# Fitting a minibinder to the strand edge and loops of a DUF4352 protein

An exposed strand edge offers backbone hydrogen bonds to any partner that can line up with it, but that partner must also suit the side chains around it. On this DUF4352 domain-containing protein from Barrientosiimonas, those included aromatic rings, aliphatic groups and acids. The chemical problem was to cover greasy surface without stranding the polar groups beside it.

The target sequence: MTVTASPPNAGADAADTPPAPDAATTSYDGQALPLGTEATVEDEFSITALKFEPSVTVTYEDQEFLGLKAGQQWARIQAKICALSVPVEASWVGWEASTADGIAFQTPDSSFTDPFPRPLFPDGLNTVPPGQCRQGWVYLGIDKGAAADKLTYTAIGATPITWQVS

The starting minibinder, 82 residues long: RKKLKEELFGMTFKEILKKIKKVFKDNGVEISDDDIEIKPGFDKNKPILLFRFDGGSFSLSPDRDVDEFAKKLLKYYRYKRR

The predicted pose of the binder on its target:
């Protein structure tokens, strides 16, 4: 995805191409991006991990039903997706947080309008039209005491995009 | 030989809905096809189905039992009405 979205010839086939105003739209090399860095996938959409909060209170009588496992606490990722050339599906499912030693935490199989604090990413099954963006929180359980190091988003058929938490 | 188009789970959306509605009906709750929205999706490289139901969004991976998934939807339905 991002790796494929920035081929070596990203629209600049010649050295005589006028200076592009974009921030040197470089090929994604698989290294973690700074939080807040927008990643563009094949000119189709962009995805950004904006913030990470390692401990969030979610008030609900049955935490396991919401997808929180024993020994976990809720964390959340603030995500933004923008559709560029085609409509794009916003989804909570493609996100992951991981520790420096490689322990990964995936999102649960459910995302509820209640009781998770809003705004949600996404609110419902959301197709984002070209030219529009959606922003909100993705919730996931992480082990208590875990220090998330990286956040990863994986779109269909593409290389995962990773952001450094800190 | 066609078949490769076997849906993500070897079942059509209508067959999945039928199983969900049966679980609800067996528990005294009637719902219609219009109460549930289904779309194909992916969790990383794994195909899944995405559901919208009664203010919740849910994912169903191919290795999960549809009847157990329906029970989760039913539990959510009942919670919302408490």
């Amino acid at each position: 995805m991002t790796v494929t979205a920035s081929p070596p010839n990203a629209g600049a086939d010649a050295a005589d191409t006028p200076p592009a105003p974009d921030a040197a739209t470089t090929s994604y090399d698989g290294q973690a991006l700074p939080l807040g860095t927008e990643a563009t996938v094949e000119d189709e959409f962009s995805i950004t991990a904006l913030k990470f909060e390692p401990s969030v209170t979610v008030t609900y009588e049955d935490q396991e039903f919401l997808g929180l496992k024993a020994g976990q606490q809720w964390a959340r990722i603030q995500a933004k997706i923008c559709a560029l050339s085609v409509p794009v599906e916003a989804s909570w499912v493609g996100w992951e947080a991981s520790t420096a030693d490689g322990i990964a935490f995936q999102t649960p199989d459910s995302s509820f309008t209640d009781p998770f604090p809003r705004p949600l990413f996404p609110d419902g099954l959301n197709t984002v039209p070209p030219g529009q963006c959606r922003q909100g929180w993705v919730y996931l359980g992480i082990d208590k005491g875990a220090a998330a190091d990286k956040l990863t988003y994986t779109a269909i058929g593409a290389t995962p995009i990773t952001w450094q938490v800190s | 030989r066609k078949k490769l188009k076997e849906e993500l789970f070897g079942m059509t959306f209508k067959e999945i809905l039928k199983k969900i509605k049966k679980v609800f009906k067996d528990n005294g709750v009637e719902i219609s096809d219009d109460d549930i929205e289904i779309k194909p999706g992916f969790d990383k490289n794994k195909p899944i189905l995405l559901f919208r139901f009664d203010g919740g969004s849910f994912s169903l991976s191919p290795d999960r039992d549809v009847d157990e998934f329906a029970k989760k939807l039913l539990k959510y339905y009942r919670y919302k009405r408490r």

All structures and binding effects described here were computed, not measured.

In the starting model, the binder's third strand paired with the target's backbone at Asp109 and Ser111. Its first two strands reached the target's Trp92, Val93 and Leu125, while its third helix lay against the target's Tyr60, Asp62 and Phe65. A script chose the swaps, and each variant was built on and compared with the baseline, the best design up to that point.

## The binder's sheet and the target's strand edge

The first variant combined Ser57Gln and Lys75Asn. The binder's Ser57, in the third strand, touched the target's Trp92 and paired backbones with Ser111. Its Lys75, in the third helix, formed a salt bridge with the target's Asp62 and leaned on Phe65. With these swaps, predicted affinity fell. No reliable bound arrangement emerged. Glutamine may have crowded the paired strands, and asparagine could not supply the salt bridge, but either swap could have been responsible.

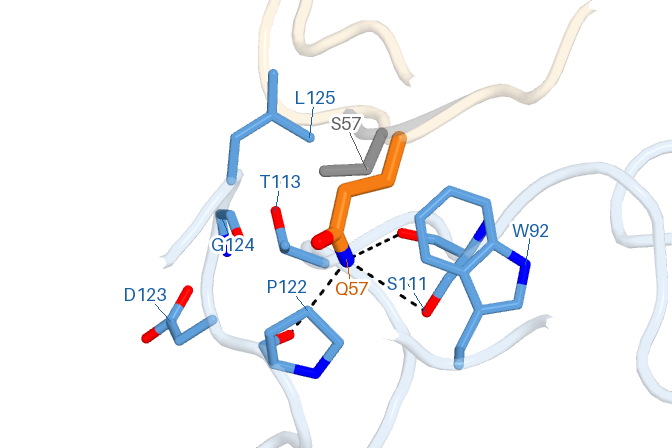
Ser57Gln near the target's Trp92, Ser111 and Asp123, with the old side chain gray, the new one orange and target residues blue. The close-ups each come from a single predicted structure, whose polar contacts are dashed; the discussion ignores those that don't recur across predictions.

Next came Asp43Tyr with Ser59Met. Asp43, in the binder's first strand, only grazed the target's Val93. Ser59, in the third strand, touched the target's Trp92 and hydrogen-bonded to the backbone of Asp109. This variant looked like a far better binder in the predictions, and it became the baseline. Tyr43 settled against the target's Val93 and Gly94, while Met59 kept the backbone pairing and touched Trp92, Val93 and Asp109. Both larger side chains plausibly helped cover the hydrophobic patch around Val93, though their shares could not be separated.

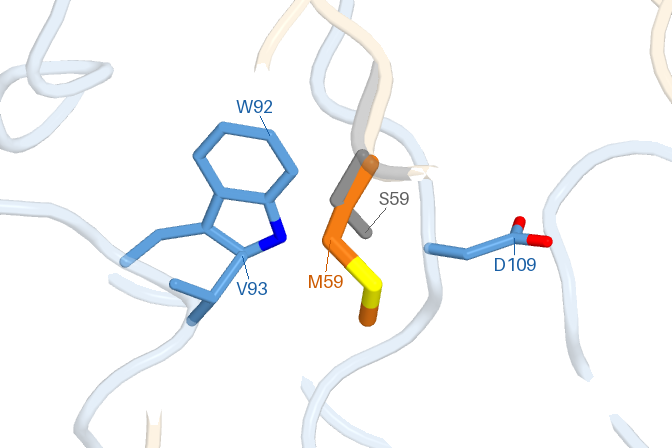
Ser59Met beside the target's Trp92, Val93 and Asp109.

Leu50Trp and Gly55Leu followed. From the binder's second strand, Leu50 contacted the target's Val93, Gly124 and Leu125, while the loop residue Gly55 just brushed the target's Thr113. The computed verdict was that this was probably a much worse binder. The complex could not be modelled with confidence. Tryptophan may have been too bulky for leucine's space, or the loop may have needed glycine's backbone freedom.

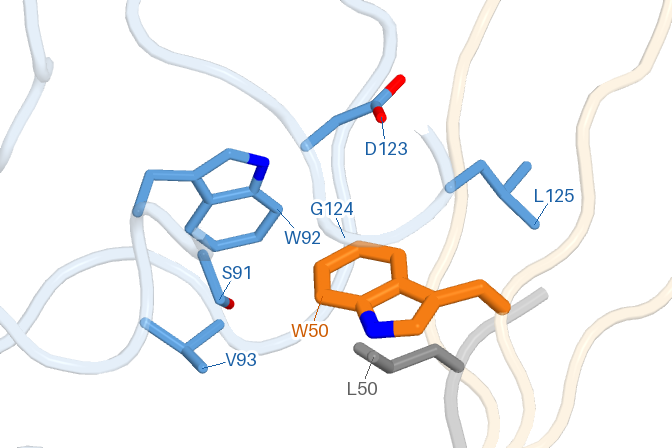
Leu50Trp among the target's Trp92, Val93, Gly124 and Leu125.

Ser57Thr added a methyl group to a binder serine that now touched the target's Trp92, hydrogen-bonded to Asp123 and paired with Ser111. Here is what that did to the binder: it sharply lowered predicted affinity. Threonine kept those interactions and also reached the target's Leu125. Elsewhere, the binder's Glu37 gained contact with Leu125, but its Tyr43 left the target's Gly94 and its Lys72 lost a hydrogen bond to the Phe65 backbone. The branched side chain may have nudged the whole binder, although the contacts did not explain so large a loss.

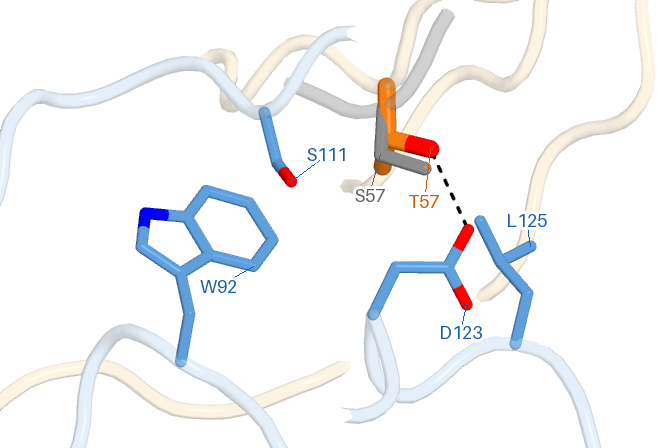
Ser57Thr with the target's Trp92, Ser111, Asp123 and Leu125.

Arg64Pro replaced a binder loop residue that formed a salt bridge with the target's Asp109. Introduced into the baseline, it produced a large loss in predicted binding. The binder no longer had a convincing placement. Proline removed the positive charge and restricted the backbone, and either change could have unsettled this end of the paired strands.

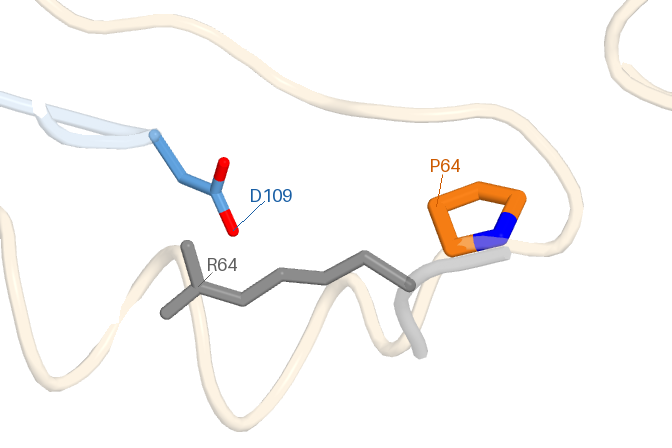
Arg64Pro next to the target's Asp109.

## Around the target's Val93

Tyr43Asn changed the binder ring that rested on the target's Val93 and Gly94. With this swap, modelled affinity dropped. Asparagine still reached Val93 but no longer met Gly94. Since the similarly small aspartate had also made little contact here, a broad ring seemed better able to cover this surface than a short polar group.

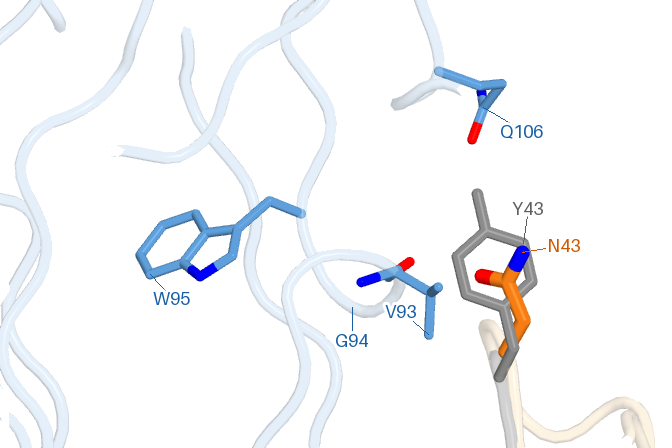
Tyr43Asn near the target's Val93, Gly94, Trp95 and Gln106.

Met59Phe arrived together with Arg64Lys. The binder's Met59 lay against the target's Trp92, Val93 and Asp109, and its Arg64 paired with that same aspartate's charge. The variant looked like a far weaker binder than the baseline in the calculations. Its docking was too uncertain to read contacts from. Both swaps preserved general chemical character, so shape was a likely culprit: phenylalanine cannot bend like methionine, and lysine lacks arginine's broad hydrogen-bonding tip.

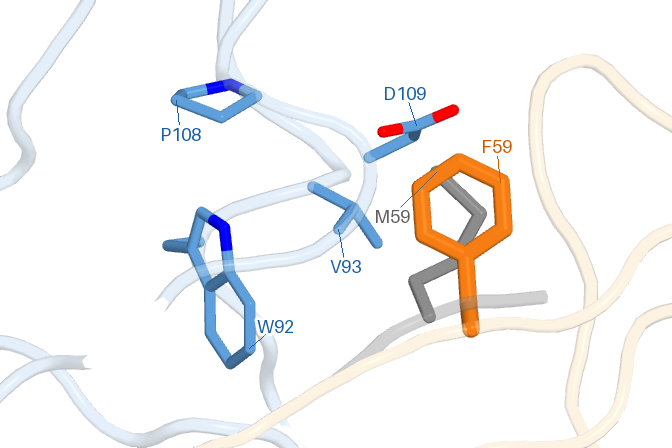
Met59Phe alongside the target's Trp92, Val93, Pro108 and Asp109.

## The third helix and the neighbouring sheet

Tyr79Ile altered a position late in the binder's third helix, where tyrosine touched the target's Tyr60. The prediction marked this as probably a better binder, and the swap was carried into the baseline. Isoleucine contacted the target's Phe65 instead, and farther off the binder's Lys39 gained packing against the target's Glu89. A compact hydrophobic side chain may have fitted against the Phe65 ring more usefully than tyrosine had against Tyr60.

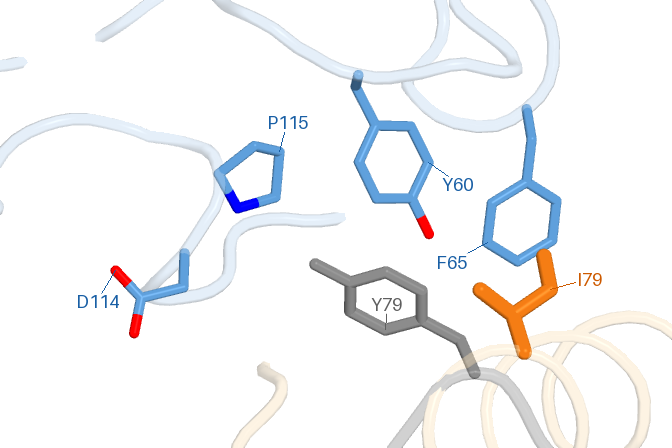
Tyr79Ile with the target's Tyr60, Phe65, Asp114 and Pro115.

Leu50Glu and Phe58Asp put acids into the binder's sheet. Leu50 had covered the target's Val93, Gly124 and Leu125, and Phe58 had rested against the target's Ser110 and Phe112. What the pair did was lower predicted affinity steeply. No dependable model of the complex resulted. Burying a carboxylate means stripping away its water, a cost these largely nonpolar partners were unlikely to repay, and the binder's own fold may also have suffered.

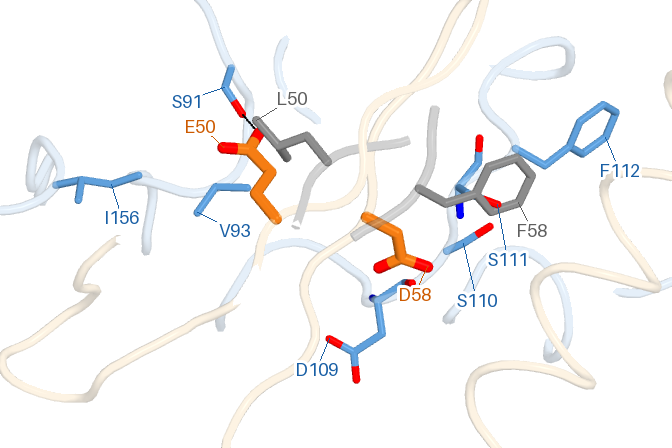
Leu50Glu and Phe58Asp near the target's Val93, Ser110 and Phe112.

Lys72Glu reversed a charge on the binder's third helix, where lysine lay along the target's Phe65 and formed a salt bridge with Asp109. Placed in the baseline, it brought a large loss in computed binding. The binder's position became uncertain, plausibly because attraction to Asp109 had turned into repulsion.

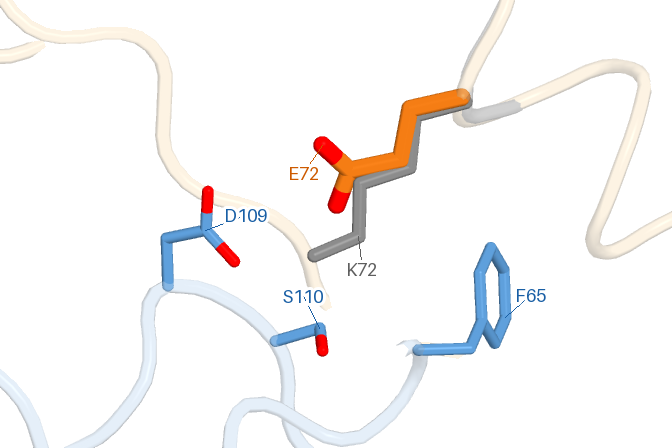
Lys72Glu, laid onto the earlier design's pose, beside the target's Phe65, Asp109 and Ser110.

Leu50Asn changed only the binder leucine facing the target's Val93, Gly124 and Leu125. With asparagine there, expected affinity fell a long way. No trustworthy binding geometry was found. Asparagine is uncharged and close to leucine in size, which pointed to lost hydrophobic contact. Together with the tryptophan and glutamate variants, this suggested a position suited to a medium-sized, greasy side chain.

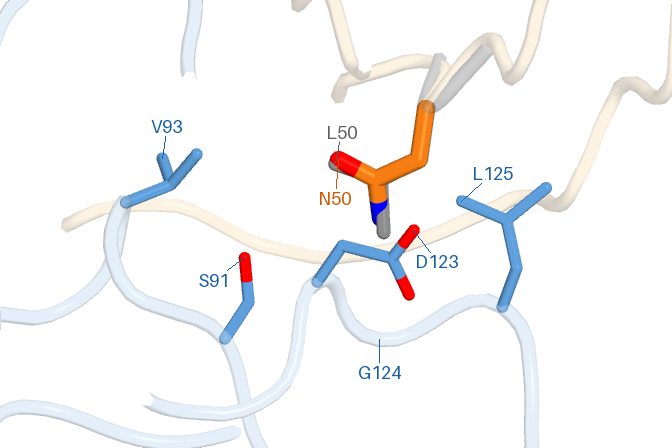
Leu50Asn, superimposed on the earlier design's pose, with the target's Val93, Gly124 and Leu125.

## The target's Phe65, Phe112 and acidic loops

Pro40Ala was paired with Tyr76Gln. Pro40, in the binder's first strand, made only glancing contact with the target's Glu89, whereas Tyr76, in the third helix, touched the target's Phe65 and Phe112. The variant looked like a better binder by prediction and became the new baseline.

Ala40 stayed at the fringe, and Gln76 kept only Phe112. The binder's Gly55 gained backbone hydrogen bonding with the target's Thr113, while its Ser57 lost packing against Ser111 but stayed paired with it. Removing proline may have relaxed the first strand, or removing the ring may have let the binder settle differently. Neither swap was tested alone.

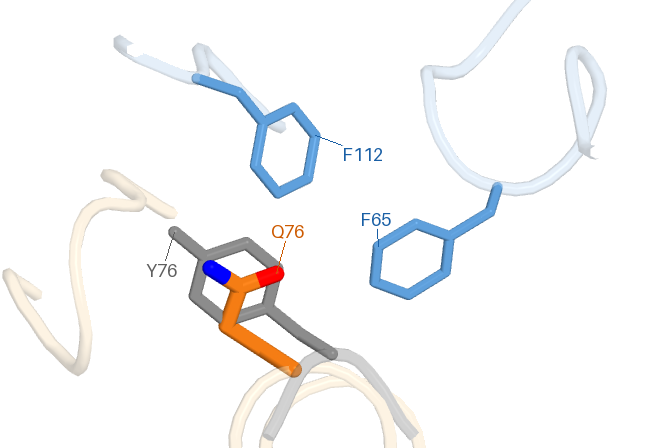
Tyr76Gln beside the target's Phe65 and Phe112.

Lys72Arg and Gln76Asp both altered the binder's third helix. Lys72 now lay against the target's Phe65 and hydrogen-bonded to its backbone and to Ser110, while Gln76 touched the target's Phe112. The predicted reading was probably a far worse binder. Arginine kept the Phe65 contact without the hydrogen bonds, and aspartate met Phe65 instead of Phe112. Across the interface, the binder's Phe42 lost its backbone bond to the target's Ile156, and its Tyr43 left Ala90 and Ala155. One or both swaps may have tilted the binder.

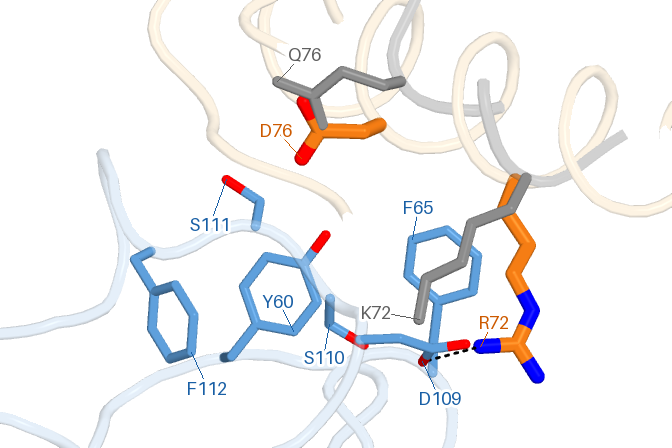
Lys72Arg and Gln76Asp among the target's Phe65, Asp109, Ser110 and Phe112.

Another variant joined Ile38Leu with Lys72Gln. Ile38, in the binder's first strand, skimmed the target's Leu125, and Lys72 had its hydrogen bonds to the target's Phe65 and Ser110. Here is what these swaps did: they lowered modelled affinity. Leu38 remained marginal, while Gln72 scarcely reached either partner. That made position 72 the likelier cause, without isolating it. Across the variants there, lysine's charge, reach and small tip seemed to matter together.

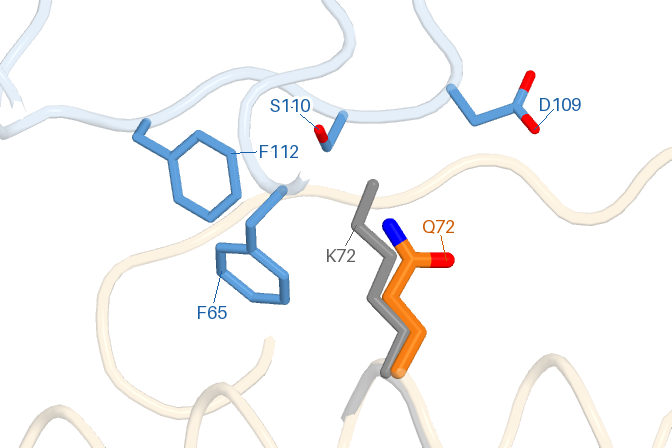
Lys72Gln near the target's Phe65, Asp109, Ser110 and Phe112.

Ser57Asp returned to the binder's third strand, where serine touched the target's Trp92 and hydrogen-bonded to Asp123. Introduced into the baseline, it caused a large predicted loss of binding. Aspartate kept the Trp92 contact and the Ser111 pairing but lost Asp123, as might be expected of neighbouring acids. The binder's Lys44 gained a salt bridge with the target's Glu96, yet its Phe42 lost the bond to Ile156 and its Tyr43 left Ala90 and Ser91. Given the threonine and glutamine variants, the site appeared sensitive to size as well as charge.

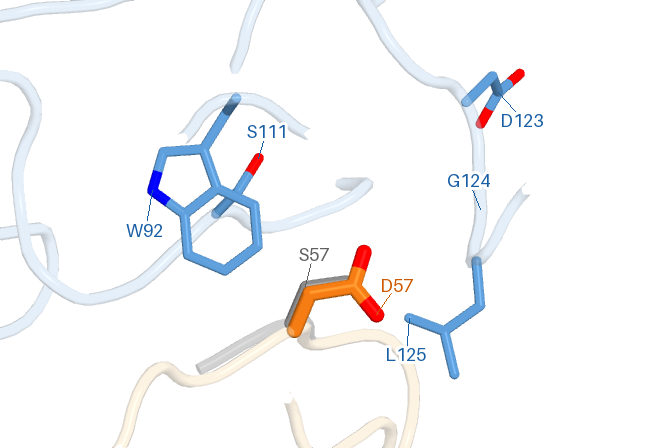
Ser57Asp with the target's Trp92, Ser111 and Asp123.

Lys75Ala and Ile79Met changed successive turns of the binder's third helix. Both original residues touched the target's Phe65, and Lys75 also formed a salt bridge with Asp62. With these swaps, predicted affinity declined. Both replacements still met Phe65, and methionine also reached the target's Tyr60, but the salt bridge was gone. Its loss was a plausible cause, consistent with the Lys75Asn variant, although position 75 was never changed alone.

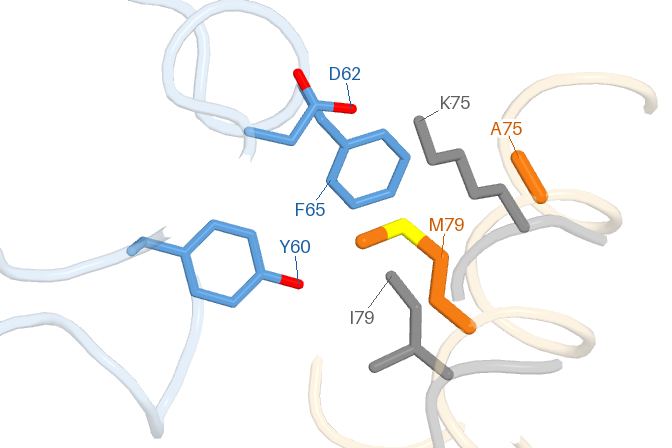
Ile79Met and Lys75Ala near the target's Tyr60, Asp62 and Phe65.

## The whole interface

The best design overall carried Pro40Ala, Asp43Tyr, Ser59Met, Tyr76Gln and Tyr79Ile. It was predicted to bind far better than the starting design, and its interface was modelled with confidence.

The final sequence: RKKLKEELFGMTFKEILKKIKKVFKDNGVEISDDDIEIKAGFYKNKPILLFRFDGGSFMLSPDRDVDEFAKKLLKQYRIKRR

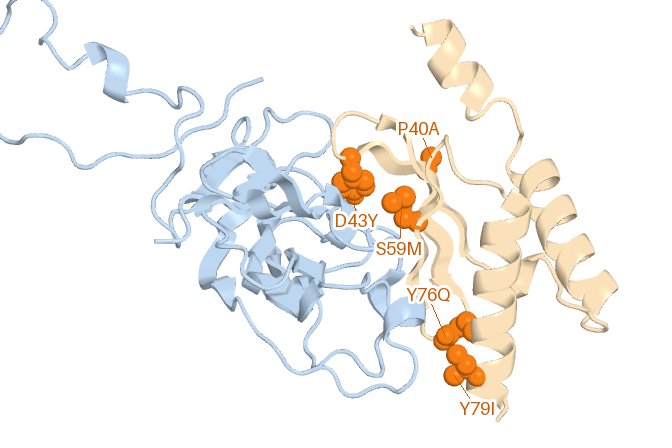
The final complex, with the target pale blue, the binder pale orange and side chains that differ from the start shown as orange spheres.

The predictions favored a binder strand paired with the target's Asp109 and Ser111, with hydrophobic cover over Trp92, Val93 and Leu125. On the binder, that meant leucine at 50, a broad ring at 43 and, on the evidence of paired swaps, flexible methionine at 59. The binder's Phe58 against the target's Phe112 and its Gly55 beside Thr113 also seemed worth keeping. Along the helix, compact isoleucine at 79 suited the target's Phe65, and position 76 did not need a ring when accompanied by Ala40.

Around that core, the predictions favored closely matched polar residues on the binder: a small serine at 57 for the target's Asp123, arginine at 64 for Asp109, lysine at 72 for Ser110 and the Phe65 backbone, and probably lysine at 75 for Asp62. They disfavored acids at binder positions 57 and 72, branching at 57, polarity at 50 and proline at 64. Less certainly, they also argued against bulky rings at 50 and 59.